Side-chain substitutions in an antibody Fv against an OmpA family protein

The target, an OmpA family protein from an Actinomycetes bacterium (possibly a single domain of it): MSSVLIKQIKRTVRFAPLSAQLDAESTQILASAAKLVPKLATQVKVRAVGYVQPSALHGNDISLSTKRAHVVVAALRDKGIEGTYSVSGRELAAQRGAEARRVDITISFTATG

The starting antibody Fv: VH: DVQLKQSGPGLVQPSQSLSITCTVSGFSLSDYAVHWVRQSPGKGLEWLGVILYDGDKRYNAAFISRLTISKDNSKSQVFFKMNSLQANDTGIYYCGRAGPRFEMDYWGQGTSVTVSS VL: DIQMTQTTSSLSASLGDRVTISCRASQDVFDELNWYQQKPDGTVKLLIYYDNDLHSGVPSRFSGSGSGTDYSLTISNLEQEDIATYFCQQTESIPFTFGGGTKLEIK

Residues are numbered sequentially along each chain, not by an antibody scheme. The site combined a target loop, E91 to R96, with nearby P54 and a strand surface bearing Q8, K10, R47, Y51, R90, R102, D104 and T106. The heavy chain mainly covered the loop, while the light chain faced the basic residues K10, R47 and R90.

Every structure and binding outcome here was computed, not measured. Each round altered the baseline, meaning the best design up to then, initially the starting Fv.

1. The variant with heavy-chain L52Y, Y53P and F102P and light-chain I94V, set against the baseline, was predicted to be a far weaker binder. It could not be placed reliably on the target. Heavy-chain Y53 had lain against target Q53, P54 and A93 to R96, and heavy-chain F102 against target L92 to A94. Prolines probably removed that aromatic cover and constrained both antibody loops.

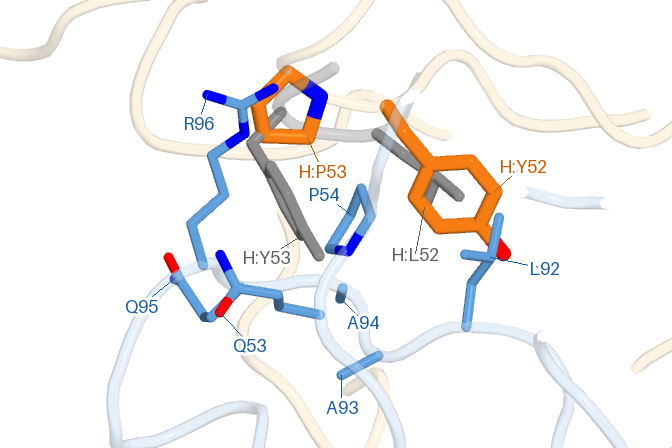
Heavy-chain Y53P and L52Y near target P54 and L92 to R96, with old side chains gray, new ones orange and target residues blue. Dashes in these pictures mark polar contacts in a single prediction; some don't hold up in repeat predictions, and the text doesn't count them.

2. The predicted outcome of heavy-chain Y32M and Y53G with light-chain N52D was a large loss of engagement. No dependable pose emerged. The tyrosines had both touched target Q95, and the asparagine had hydrogen-bonded to target K10. Glycine, lacking a side chain, plausibly left the target loop uncovered.

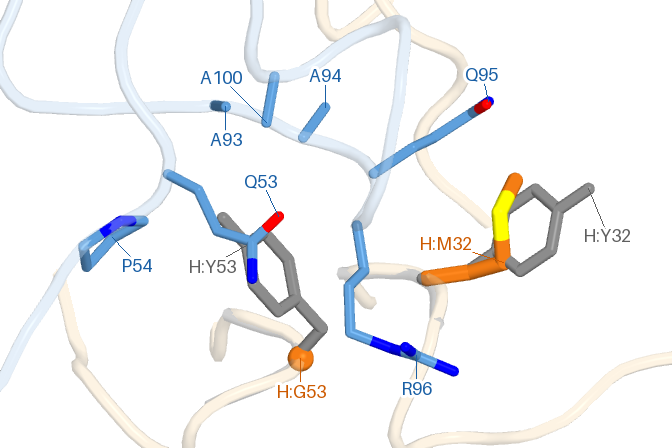
Heavy-chain Y53G and Y32M, laid onto the baseline pose, near target P54, Q95 and R96.

3. With heavy-chain R58E and F102D and light-chain D31Y and Y50I, recognition was expected to deteriorate sharply. The model found no convincing complex. The original residues had contacted target L92 to A94, Q8, K10 and T106. One likely cost was putting aspartate against leucine and alanines, which cannot compensate a buried charge.

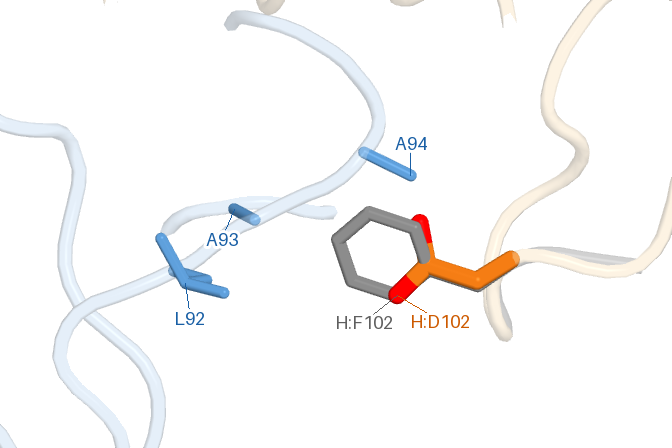
Heavy-chain F102D, laid onto the baseline pose, beside target L92, A93 and A94.

4. The heavy-chain Y32A and D54E variant was predicted to be a stronger binder than the baseline, and replaced it. The longer glutamate kept the contact with target P54, but alanine only grazed target A94 and Q95, where tyrosine had rested on Q95. Hydrogen bonds to target Q8, R102 and T106 also disappeared, so the contacts did not explain the gain.

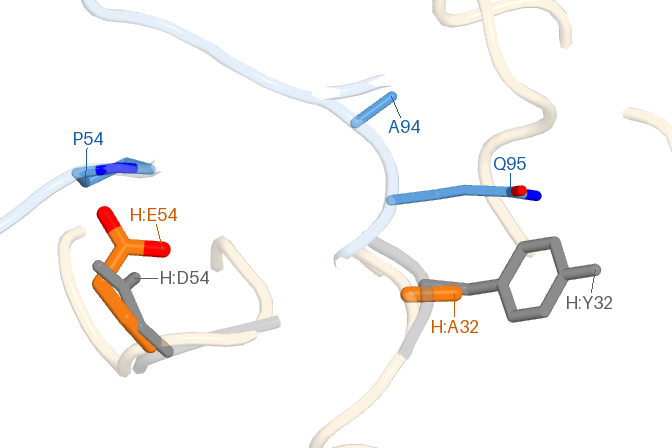
Heavy-chain Y32A and D54E beside target P54, A94 and Q95.

5. The computed outcome of heavy-chain S30T, A32Y and R101K was an improvement, and all were carried forward. Threonine kept the backbone hydrogen bond to target R96, and the restored tyrosine rested on target Q95 again. Lysine, like arginine, paired with target D104 near the like charge of R102, but added a hydrogen bond to target Y51. Its smaller charged tip may have fitted better, though its effect was not isolated.

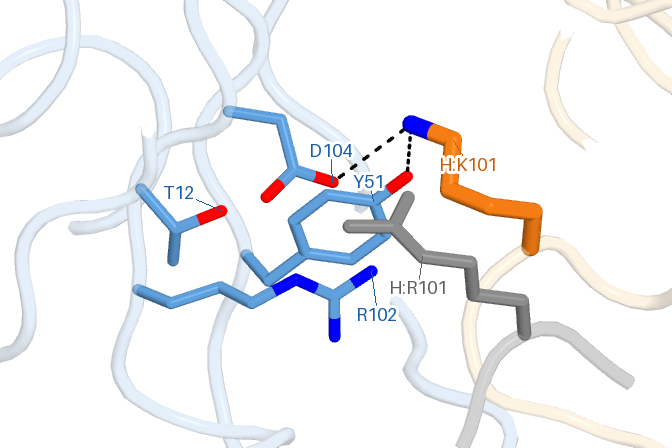
Heavy-chain R101K among target Y51, R102 and D104.

6. With heavy-chain F102L and light-chain F30W, D53K and T91I, recognition was predicted to deteriorate. Leucine lost touch with target A93, while tryptophan added target S86 and isoleucine formed a backbone hydrogen bond to target R90. The charge reversal removed a salt bridge to target K10, although light-chain D31 and D51 formed new ones. Light-chain E92 also lost its salt bridge to target R90, so disturbed charge pairing may have contributed.

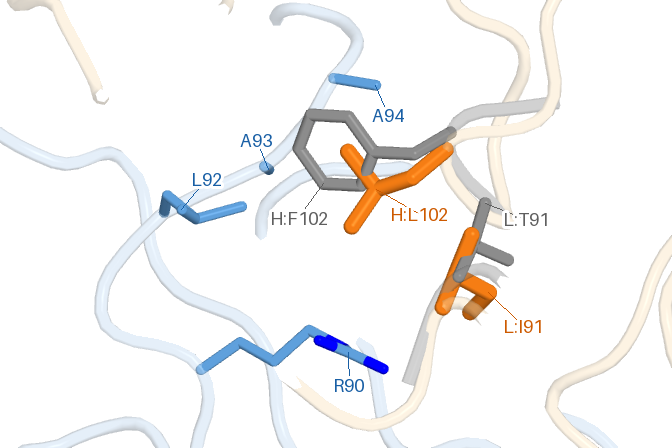
Heavy-chain F102L and light-chain T91I near target R90 and L92 to A94.

7. The light-chain Y50H, H55E, I94L and F96Y variant was modelled as a stronger binder and became the baseline. Histidine gave up tyrosine's hydrogen bond to target T106 but added one to target K10, whose amine an uncharged imidazole can accept a bond from. The new tyrosine just brushed target L92, and the other substitutions made no lasting contact. Histidine was thus a plausible but unproven source of the gain.

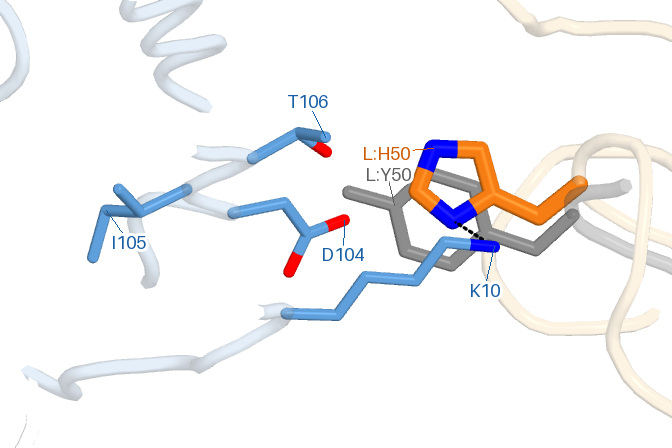
Light-chain Y50H beside target K10, D104 and T106.

8. For heavy-chain Y53R with light-chain D31L, the predicted outcome was a large loss. Arginine hydrogen-bonded to the target Q95 backbone but left P54, A93 and A94, and leucine traded a hydrogen bond to target Q8 for packing. Backbone bonds from heavy-chain T30, D31 and A98 to target R96 and Q95 vanished too, suggesting that the tyrosine had helped seat the loop.

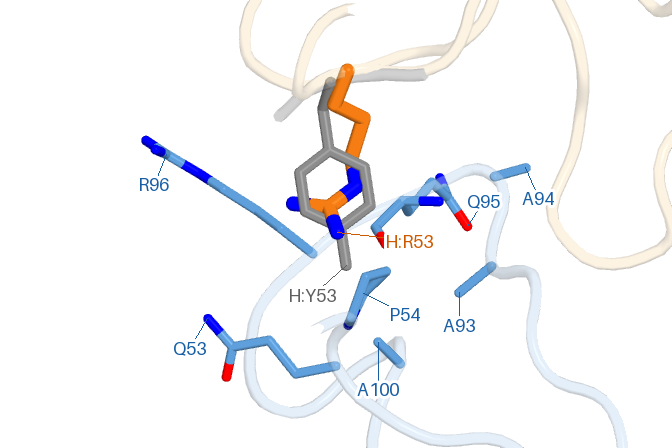
Heavy-chain Y53R near target P54 and A93 to R96.

9. Once heavy-chain P100L and K101R and light-chain H50Y were made, modelled recognition deteriorated greatly. Leucine kept proline's contacts and reached target E99, but presumably made its own loop less rigid. The reversions preserved the salt bridge to target D104 and regained T106, while surrendering the hydrogen bonds to target Y51 and K10 that lysine and histidine had added.

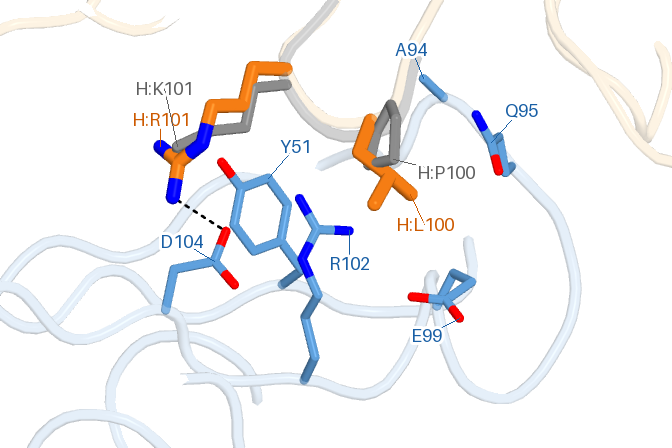
Heavy-chain P100L and K101R near target Y51, Q95, E99, R102 and D104.

10. The variant with heavy-chain Y53D and K101M and light-chain D53Q and Y96R was predicted to bind far more weakly than the baseline. Its placement was unreliable. Methionine and glutamine could not form the former salt bridges to target D104 and K10, and aspartate was probably a poor replacement for the ring covering the target loop.

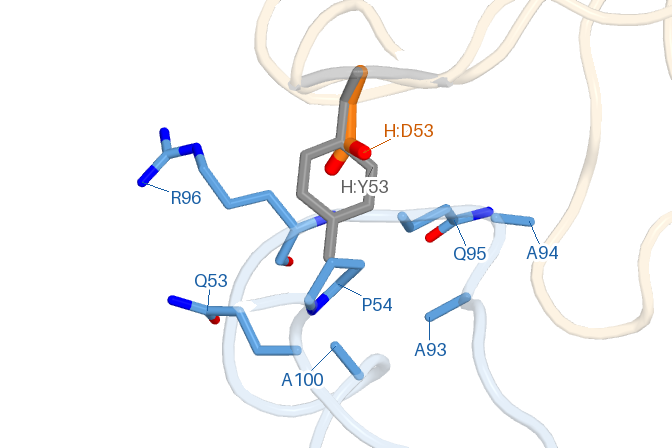
Heavy-chain Y53D, laid onto the baseline pose, near target P54 and A93 to R96.

11. The expected outcome of light-chain N52S and D53E was a loss. Glutamate kept both the packing and the salt bridge with target K10. Asparagine had hydrogen-bonded to both target Q8 and K10, whereas the shorter serine reached only K10, which may account for the decline.

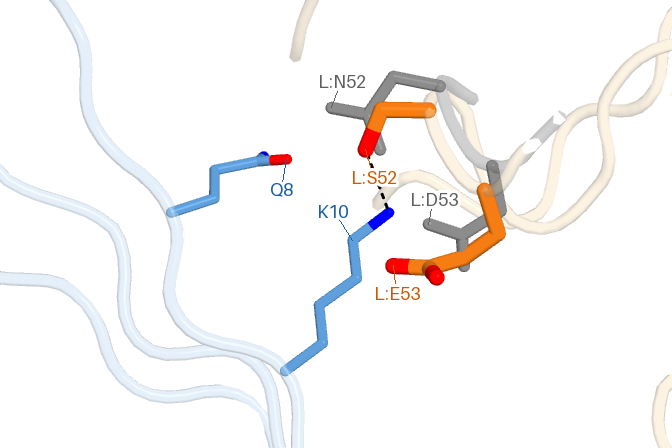
Light-chain N52S and D53E beside target Q8 and K10.

12. With heavy-chain D31S and light-chain N52Y and E92P, recognition was predicted to deteriorate severely. The pose shifted, with serine no longer holding target R96 and tyrosine out of touch with target Q8 and K10. Proline rested against target R90 but could not replace glutamate's salt bridges to R47 and R90. Removing acidic anchors from both chains probably let the antibody slip.

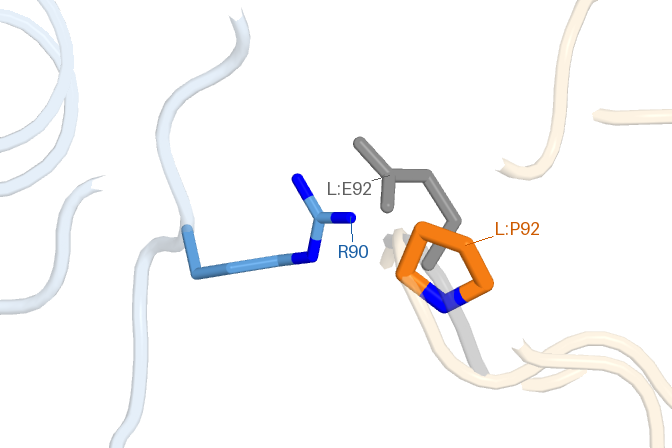
Light-chain E92P beside target R90, with the old binder laid onto the new pose.

13. The heavy-chain T30M, D31P, A33W and Y53W variant was computed to be a far weaker binder. Methionine and proline lost the hydrogen bonds and salt bridge to target R96. Both tryptophans touched target L92 and A93, but position 33 lost its backbone pairing with target A94 and position 53 left Q95. Added bulk apparently could not replace precise polar pairing.

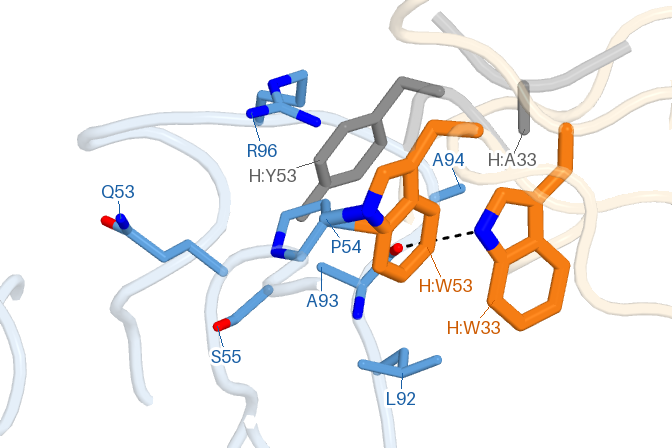
Heavy-chain Y53W and A33W near target P54, L92 to A94 and R96.

14. For heavy-chain E54D and R58N with light-chain D53S and Y96F, the modelled outcome was a large loss. The shorter aspartate scarcely reached target P54, asparagine exchanged a salt bridge to target E91 for contact with L92, and serine gave up the salt bridge to target K10. Heavy-chain K101 also released target Y51. These losses may have added up.

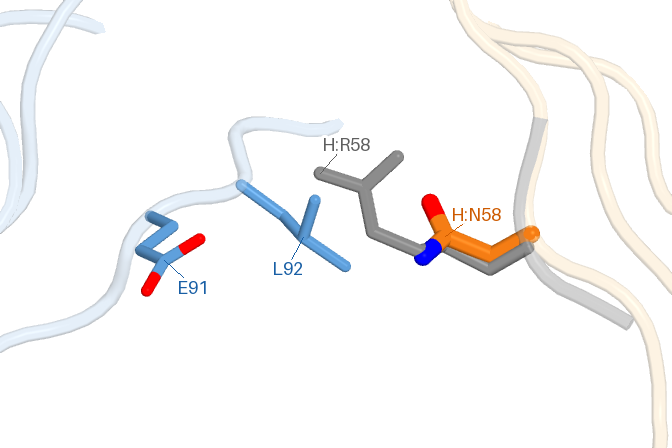
Heavy-chain R58N beside target E91 and L92.

15. With heavy-chain E54D and K101R and light-chain H50Y, recognition was expected to deteriorate sharply. These reversions loosened contact with target P54 and removed hydrogen bonds to target Y51 and K10, despite regaining one to T106. Proline stayed at heavy-chain 100, so the pair shared with round 9 looked costly, although each time it had a companion substitution.

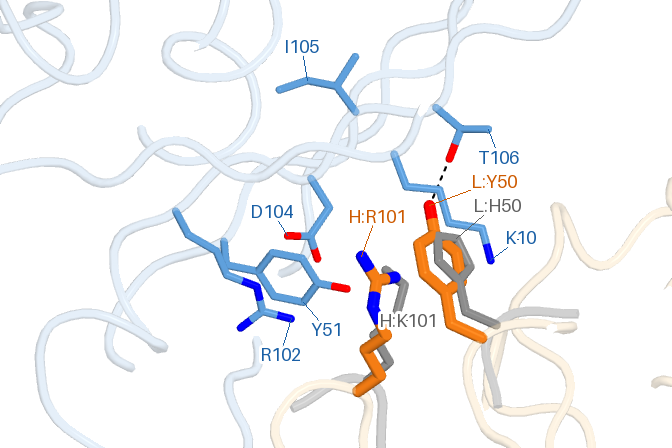
Heavy-chain K101R and light-chain H50Y near target K10, Y51, D104 and T106.

16. The heavy-chain F102L and light-chain D31S variant was predicted to be a roughly equivalent binder, and the baseline stayed. Leucine still covered target L92 and A94, though not A93, and serine dropped the hydrogen bond to target Q8. Contacts with target Q95 also thinned. The tolerance for leucine suggested that the loss in round 6 owed more to the light-chain substitutions.

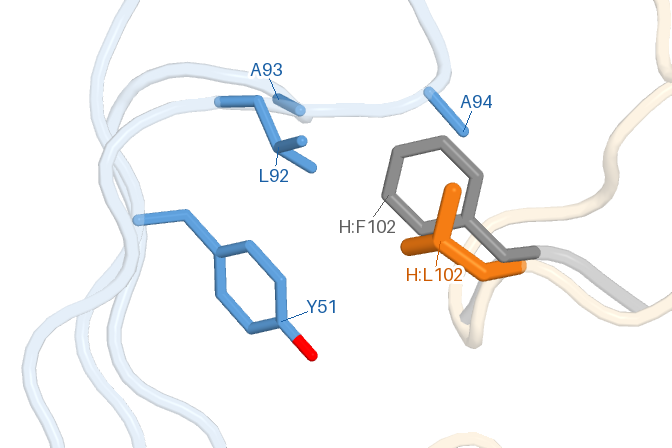
Heavy-chain F102L near target Y51 and L92 to A94.

17. The predicted outcome of heavy-chain Y53T and D56G with light-chain D31P and T91S was a large loss. Threonine touched only target Q95, and proline swapped the hydrogen bond to target Q8 for contact with T106. The other two positions had been marginal contacts. As in round 8, backbone bonds to target Q95 and R96 disappeared, again implicating the missing tyrosine.

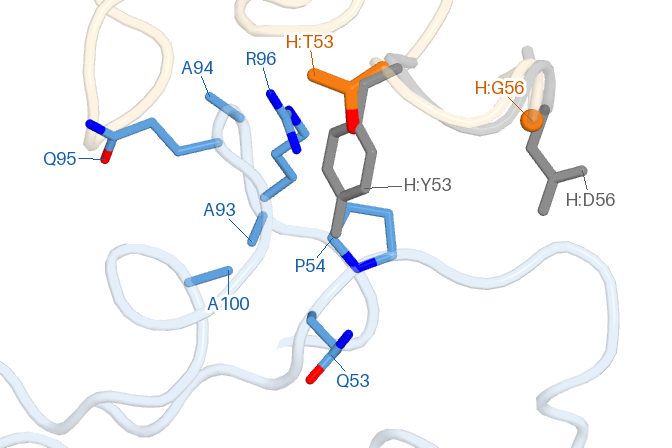
Heavy-chain Y53T and D56G near target P54 and A93 to R96.

18. With heavy-chain T30E and light-chain T91W, computed recognition deteriorated greatly. Glutamate kept the backbone hydrogen bond to target R96 without adding a salt bridge. Where threonine had only skimmed target R90, tryptophan pressed against R90 and Y51 and made a backbone bond to R90. Heavy-chain K101 lost its hydrogen bond to target Y51, perhaps crowded out by the large ring.

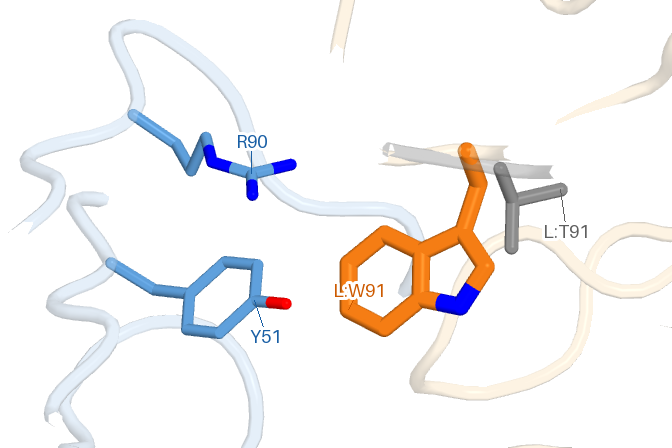
Light-chain T91W beside target Y51 and R90.

The best design came from round 7 and was predicted to bind far better than the start, with a confidently modelled interface. It carried heavy-chain S30T, D54E and R101K and light-chain Y50H, H55E, I94L and F96Y.

Its sequence was: VH: DVQLKQSGPGLVQPSQSLSITCTVSGFSLTDYAVHWVRQSPGKGLEWLGVILYEGDKRYNAAFISRLTISKDNSKSQVFFKMNSLQANDTGIYYCGRAGPKFEMDYWGQGTSVTVSS VL: DIQMTQTTSSLSASLGDRVTISCRASQDVFDELNWYQQKPDGTVKLLIYHDNDLESGVPSRFSGSGSGTDYSLTISNLEQEDIATYFCQQTESLPYTFGGGTKLEIK

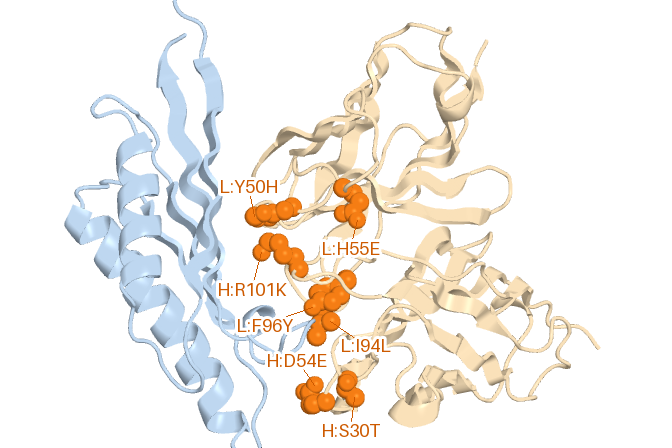
The final complex, with the target pale blue, the binder pale orange and side chains that differ from the start as orange spheres.

Substitutions always came in groups, so individual preferences remained inferences. Over the target loop, the predictions favored tyrosine at heavy-chain 53, where every replacement came with a large loss, and a hydrophobic phenylalanine or leucine at heavy-chain 102. They also favored heavy-chain D31 pairing with target R96, small A33 pairing backbones with target A94, and E54 reaching target P54.

On the strands, they favored lysine at heavy-chain 101 between target Y51 and D104, and an acid at light-chain 92 facing target R47 and R90. Around target K10 and Q8, they favored light-chain H50, N52 and D53, all able to accept hydrogen bonds. The changes to avoid, on these predictions, were new prolines at contact positions, charge against target L92 to A94, removal of the acidic anchors, and bulk that added contact at the expense of existing hydrogen bonds.